Student: The target is the short-chain dehydrogenase/reductase SDR: MPGRLNGKVAIITGAGSGIGLEASILFAKEGAKIVAADVNETTGKATVARIEAELGYTGTGAPPAIFVKVDVSKEKEIKHAVEVAEKEFGKLNVIFNNAGIMHPADDNAETTEERVWDLTMTINVKGVWWGCKHAIPAFRRAGGGSIINTASFVALRGAATPQLACK

The starting minibinder is: DDDERRLRRRVVALIIKFLGFDDPDEVRDLIRKFRDDDDFRIDFDEERYNDDDDDWDVYDLKVENPEQIFFVQIIKFNN

In silico complex, binder last:
Amino acid sequence: MPGRLNGKVAIITGAGSGIGLEASILFAKEGAKIVAADVNETTGKATVARIEAELGYTGTGAPPAIFVKVDVSKEKEIKHAVEVAEKEFGKLNVIFNNAGIMHPADDNAETTEERVWDLTMTINVKGVWWGCKHAIPAFRRAGGGSIINTASFVALRGAATPQLACK
Amino acid sequence: DDDERRLRRRVVALIIKFLGFDDPDEVRDLIRKFRDDDDFRIDFDEERYNDDDDDWDVYDLKVENPEQIFFVQIIKFNN
């Protein structure tokens, strides 16, 4: 039975952990081919291996996922991931930008949500810019596409809360 | 920890459904169904309409439980 993303190709950044890991697995289960992008080769390759195991891939035929080492702060490495998606899977339909967990920057928990939202919008603008430059030409070749931007943070209690620097 | 993983999976499931819909009315129906979930709070903004100049739609979502908040933006490029 084909899934909701059958025939789609997705780049997922931060694929080695957190929401990027979950997205990589769940997208693959819905029929997508995955370019698992992460700066950490160990965790990124573990994600690919887990996708292969959960889909019953035996090493014959086209793989459901591949790993690409990508530092998302570097434009050329984002461009490379787009090139890999089209070279290995023939197209690109989704680029998923996982910004990870945002650090609260101030001591006032009541303003943390607005600051996280403002930071999310700032990160999303840069992600949209890199996406527009490198992913949209690929989306046009594929007949459409989507950019997904995510950010998260841990809720803090009260004023004068302890710093979360090491979490 | 298990709550964080459950939230992440819920967020991804929501994203997958958004990616599968082509019709804005289906997206609105999806949000209505998700707002009925007792375990999560979901706030939704539909910020742009782009059938003319921009060729894309923008959806902004906040999905949360007591421990964590996810902000999700979905930009669908239609051409």

All structures here are computed models, and the binding outcomes are predictions drawn from them.

Could you tell me whether Ile75Phe improves the binder's affinity?

Tutor: No, predicted affinity is steady, so the starting design remains the incumbent. On the binder's third strand, either residue rests against target Ile147 and shares a backbone hydrogen bond with it, so the ring seems to add little. Binder Gln73 loses its side-chain hydrogen bond to target Asn149.

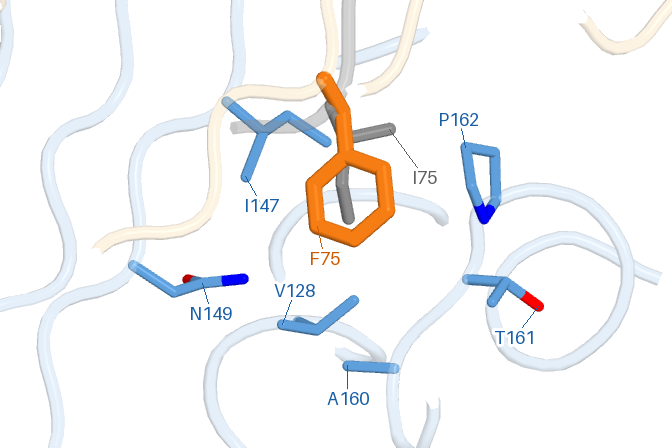
Ile75Phe, with the old side chain gray, the new one orange, and target residues including Ile147 and Asn149 blue. These views use one predicted model apiece and draw its polar contacts as dashes; some don't hold up in repeat predictions, and the text doesn't count them.

Student: Weaker or stronger: the binder with Phe71Met?

Tutor: Neither, as modelled. Methionine keeps this strand's backbone bond to target Ala151 and its contact with Phe153, but loses Val116, Trp117 and Thr120. Those contacts appear dispensable.

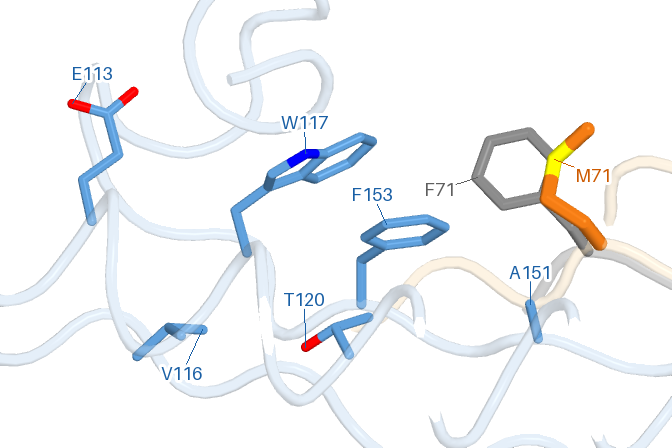
Phe71Met near target Trp117, Ala151 and Phe153.

Student: Is the binder improved by Arg9Tyr+Phe71Gln?

Tutor: It appears not; predicted binding hardly changes. In the binder's first helix, Tyr9 still touches target Leu26 but gives up the salt bridge to Glu22. Gln71 retains only the backbone bond to target Ala151, and binder Ile69 loses its backbone bond to target Phe153. The contacts don't explain why these losses cost so little.

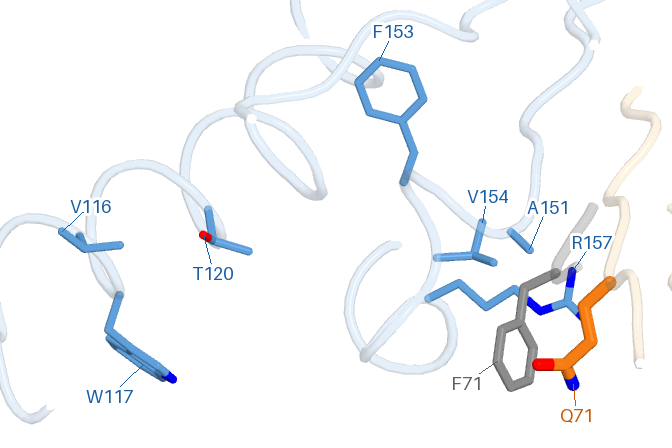
Phe71Gln near target Val116, Trp117, Ala151 and Phe153.

Student: Does the Gln68Leu variant gain or lose affinity against the incumbent?

Tutor: Neither; computed affinity is conserved. The third-strand glutamine only grazes target Ser152 and Phe153. Leucine makes a fuller hydrophobic contact with Phe153, without evident benefit.

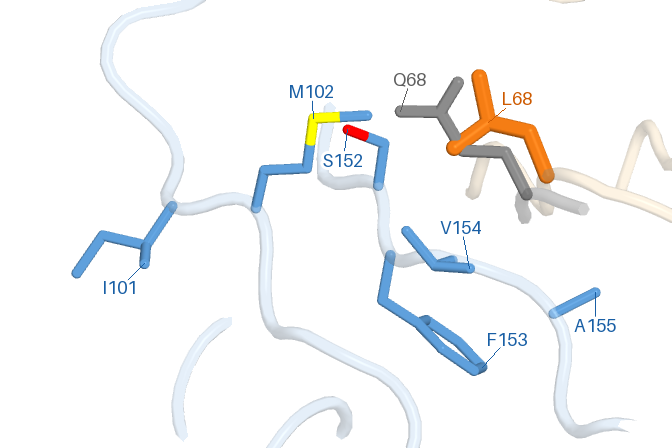
Gln68Leu beside target Ser152 and Phe153.

Student: Is Val12Ala+Gln73Phe likely to strengthen binding?

Tutor: No, it is predicted to weaken binding greatly. Val12, in the binder's first helix, nestles among target Ile19, Glu22, Ala23, Leu26 and Phe27, whereas alanine reaches only Ala23. On the strand, Phe73 keeps the backbone bond to target Asn149 but trades glutamine's side-chain hydrogen bond for simple contact. The binder also shifts position. Lost hydrophobic packing is a plausible cause, though the bulky ring could contribute too.

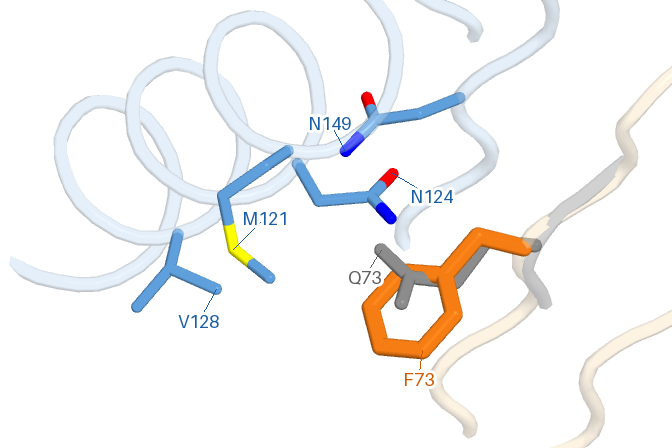
Gln73Phe near target Met121, Asn124, Val128 and Asn149.

Student: Suppose Arg8Leu+Val12Ile were introduced. What would happen to binding?

Tutor: Little change is expected. Ile12 reaches the same target residues as valine, consistent with that patch suiting a branched hydrophobic side chain. Leu8 keeps target Ile19 and Glu22 but loses Gly18, and the binder's neighbouring Arg9, Val11 and Ile15 shed some contact.

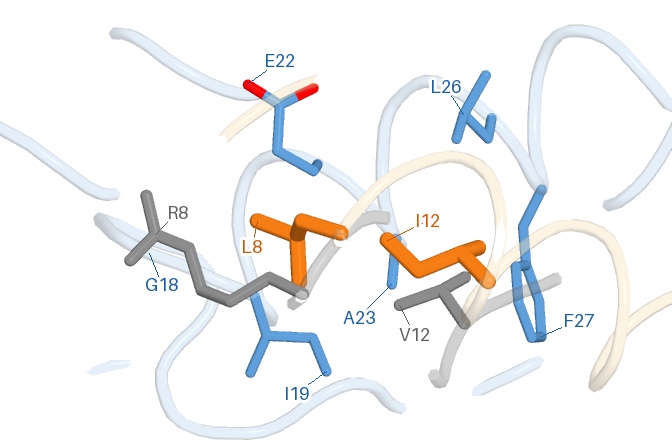
Arg8Leu+Val12Ile facing target Ile19, Glu22, Leu26 and Phe27.

Student: Can you tell me whether Arg8Leu alone improves affinity?

Tutor: No, modelled affinity holds level. Here leucine lies against target Gly18, Ile19 and Glu22 just as arginine does, suggesting that this helix position needs no positive charge.

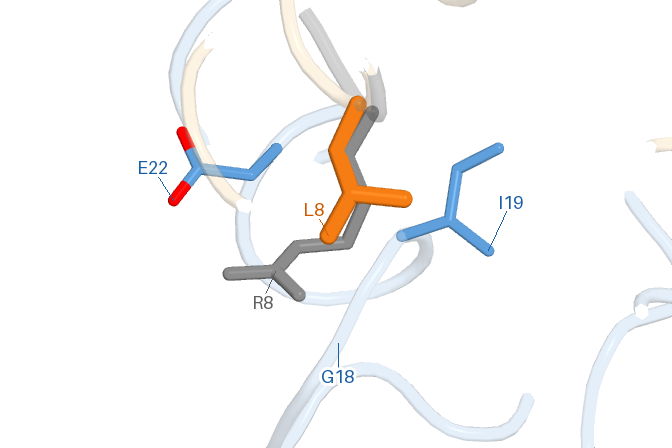
Arg8Leu beside target Gly18, Ile19 and Glu22.

Student: Weaker or stronger with Ile69Phe+Phe70Met?

Tutor: Neither, by prediction, although the binder sits differently. Phe69 preserves the backbone bond and side-chain contact with target Phe153 and also reaches Arg157. Met70 keeps target Ile19 but loses Ser152. This stretch of the third strand seems to accept different hydrophobic side chains.

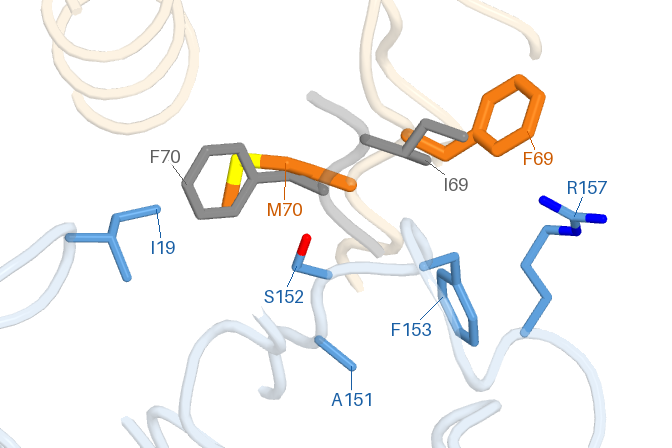
Ile69Phe+Phe70Met near target Ile19, Ser152, Phe153 and Arg157.

Student: Is the binder improved by Lys76Pro?

Tutor: Apparently not; computed binding stays about the same. Both residues merely brush target Gly145 and Ser146. Proline often disturbs strands, and binder Leu19, Ile74 and Ile75 do lose side-chain contact with target Val94, Ile148 and Ile147, respectively, yet no clear penalty follows.

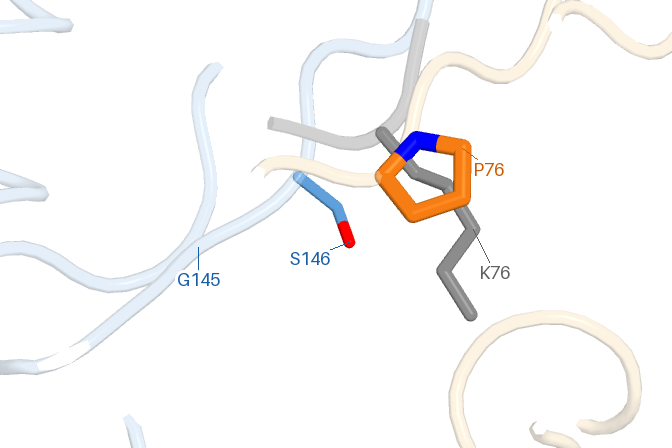
Lys76Pro beside target Gly145 and Ser146.

Student: Does the Arg28Lys variant gain or lose affinity?

Tutor: Neither; predicted affinity is maintained. This second-helix replacement keeps the positive charge, and neither side chain makes lasting contact with the target. The starting design is still the incumbent.

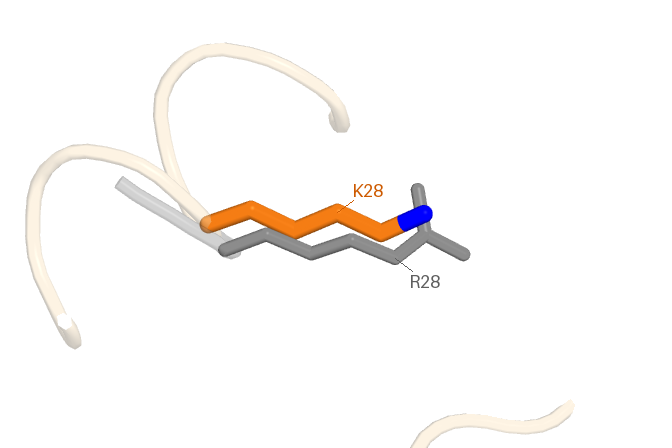
Arg28Lys, with no target residue close enough to draw.

Student: Is Gly20Tyr+Glu67Val likely to strengthen binding?

Tutor: Yes, stronger binding is predicted, and this variant becomes the incumbent. In the first helix, Gly20 has no stable target contact, while tyrosine lies against target Arg4; aromatic rings pair well with arginine's flat, charged group. In a binder loop, Glu67 skims target Val154, while valine has no steady partner in this model. The tyrosine contact may explain the gain, but neither replacement is tested alone.

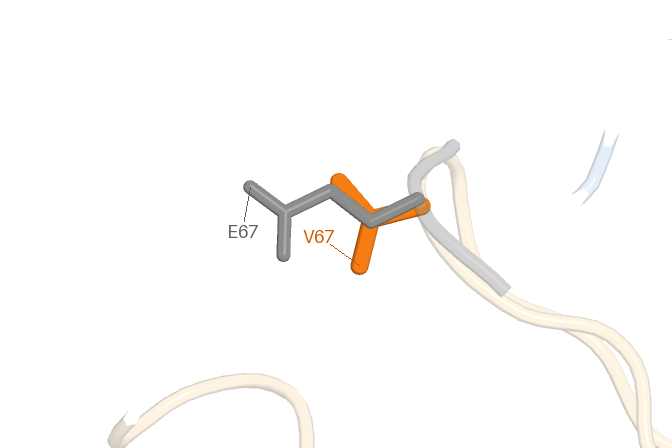
Glu67Val, with no target residue within drawing range.

Student: Suppose Phe18Ile were added. What would happen?

Tutor: Binding is expected to improve, so this replacement is carried forward too. Neither residue at this first-helix position touches the target consistently. Elsewhere, binder Lys17 gains contact with target Arg4 and binder Trp56 with target Ile136, while binder Asp51 loses a salt bridge to target Lys167. The effect may be indirect, perhaps through how the helix settles within the binder.

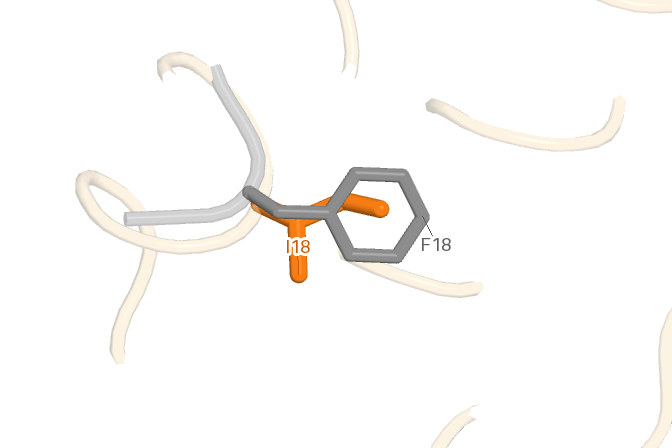
Phe18Ile, with no target residue near enough to show.

Student: Could you say whether Tyr20His+Phe77Arg improves affinity?

Tutor: No, predicted affinity drops, and the incumbent stays. His20 still touches target Arg4 and adds a hydrogen bond to its backbone. On the third strand, Arg77 keeps the backbone bond to target Gly145, but loses phenylalanine's contacts with Phe139, Arg140 and Gly144 and brings a positive charge close to Arg140. Lost packing and repulsion are plausible causes, though the histidine's share is unknown.

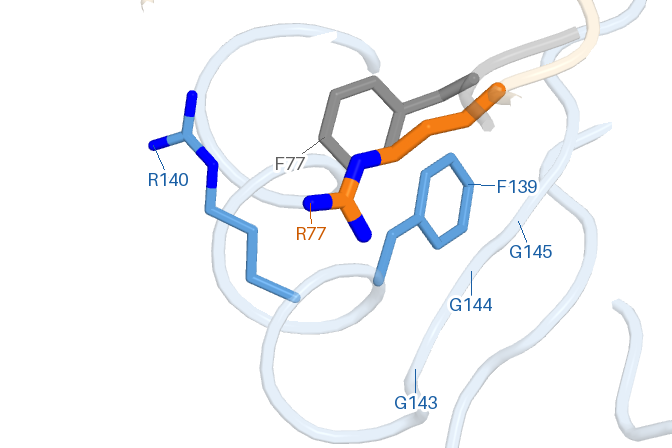
Phe77Arg near target Phe139, Arg140, Gly144 and Gly145.

Student: Weaker or stronger: the incumbent with Ile69Gly?

Tutor: Neither, in the models. Glycine loses the contact with target Ala155 but keeps the backbone bond to Phe153, which may matter more than the side chain. Binder Lys62 also picks up target Phe153, and binder Phe77 reaches target Ile136, possibly compensating.

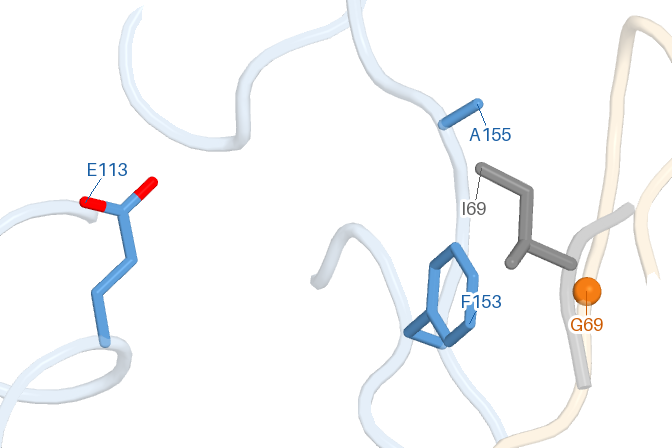
Ile69Gly near target Glu113, Phe153 and Ala155.

Student: Is the incumbent improved by Val12Ile on its own?

Tutor: It seems not; predicted binding is much the same. Isoleucine again covers valine's patch of target Ile19, Glu22, Ala23, Leu26 and Phe27, while binder Val11 loses touch with target Ile19. Valine appears large enough already.

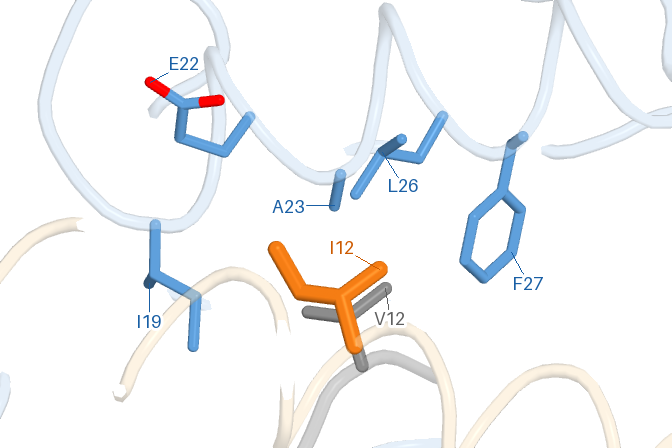
Val12Ile among target Ile19, Ala23, Leu26 and Phe27.

Student: Does the Lys17Glu+Asp43Glu variant gain or lose affinity?

Tutor: Neither; modelled affinity is conserved. In the first helix, Glu17 turns a like-charge pairing with target Arg4 into a salt bridge. Position 43, on the binder's first strand, has no persistent target contact either way. The bridge looks favorable, but competition from water may limit its worth.

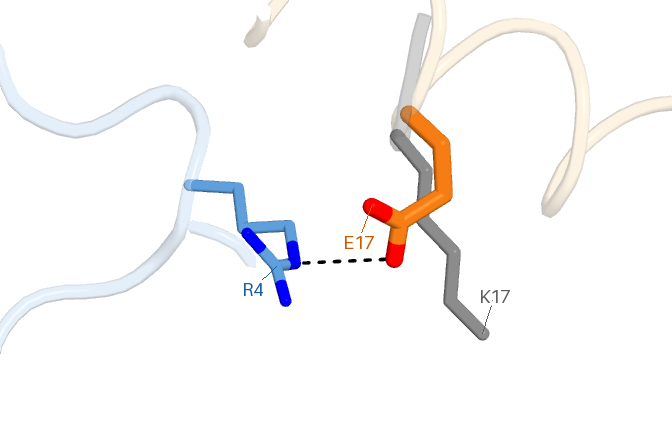
Lys17Glu beside target Arg4.

Student: Is Arg5Gln+Ile15Val likely to strengthen binding?

Tutor: No, it is predicted to be neutral. Both sit in the first helix. Gln5 exchanges a salt bridge with target Glu22 for a hydrogen bond, and the shorter Val15 keeps target Ile148 but no longer reaches Phe96. Both positions seem to allow some trimming.

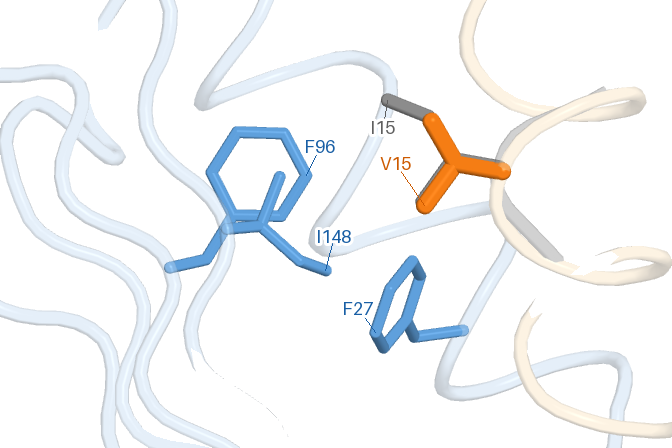
Ile15Val near target Phe27, Phe96 and Ile148.

Student: Which design comes out best overall?

Tutor: The incumbent carrying Phe18Ile+Gly20Tyr+Glu67Val, which is predicted to bind better than the start and has a confidently modelled interface. In this complex, binder Val67 also forms a backbone bond with target Ala155, and binder Asp54 a salt bridge with target Arg140.

Its sequence is: DDDERRLRRRVVALIIKILYFDDPDEVRDLIRKFRDDDDFRIDFDEERYNDDDDDWDVYDLKVENPVQIFFVQIIKFNN

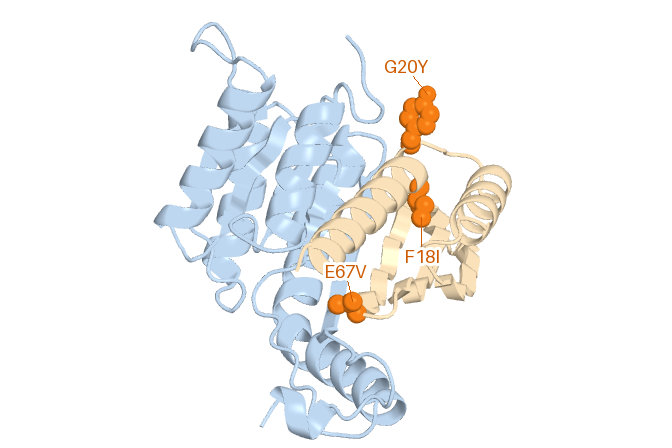
The whole final complex, with the target pale blue, the binder pale orange, and the side chains of Phe18Ile+Gly20Tyr+Glu67Val as orange spheres.

Student: What does this target want from a binder?

Tutor: The predictions favor a paired strand alongside a helix with a hydrophobic face. Binder positions 69, 71, 73, 75 and 77 form backbone hydrogen bonds with target Phe153, Ala151, Asn149, Ile147 and Gly145, respectively. Side chains can vary at 69, 71 and 75, while glutamine at 73 and phenylalanine at 77 are the safer choices.

On the helix, the models favor valine or isoleucine at 12, facing target Ile19, Ala23, Leu26 and Phe27, with binder Ile15, Ile16 and Leu19 extending the hydrophobic surface. They also prefer isoleucine to phenylalanine at 18, and tyrosine at 20, against target Arg4, together with valine at 67. Salt bridges from binder positions 5, 9 and 17 seem to count for little.

The combinations to avoid are a small residue at 12 with a bulky ring at 73, and histidine at 20 with a positive charge at 77, next to target Arg140. Each is predicted to weaken binding as a pair, the first severely.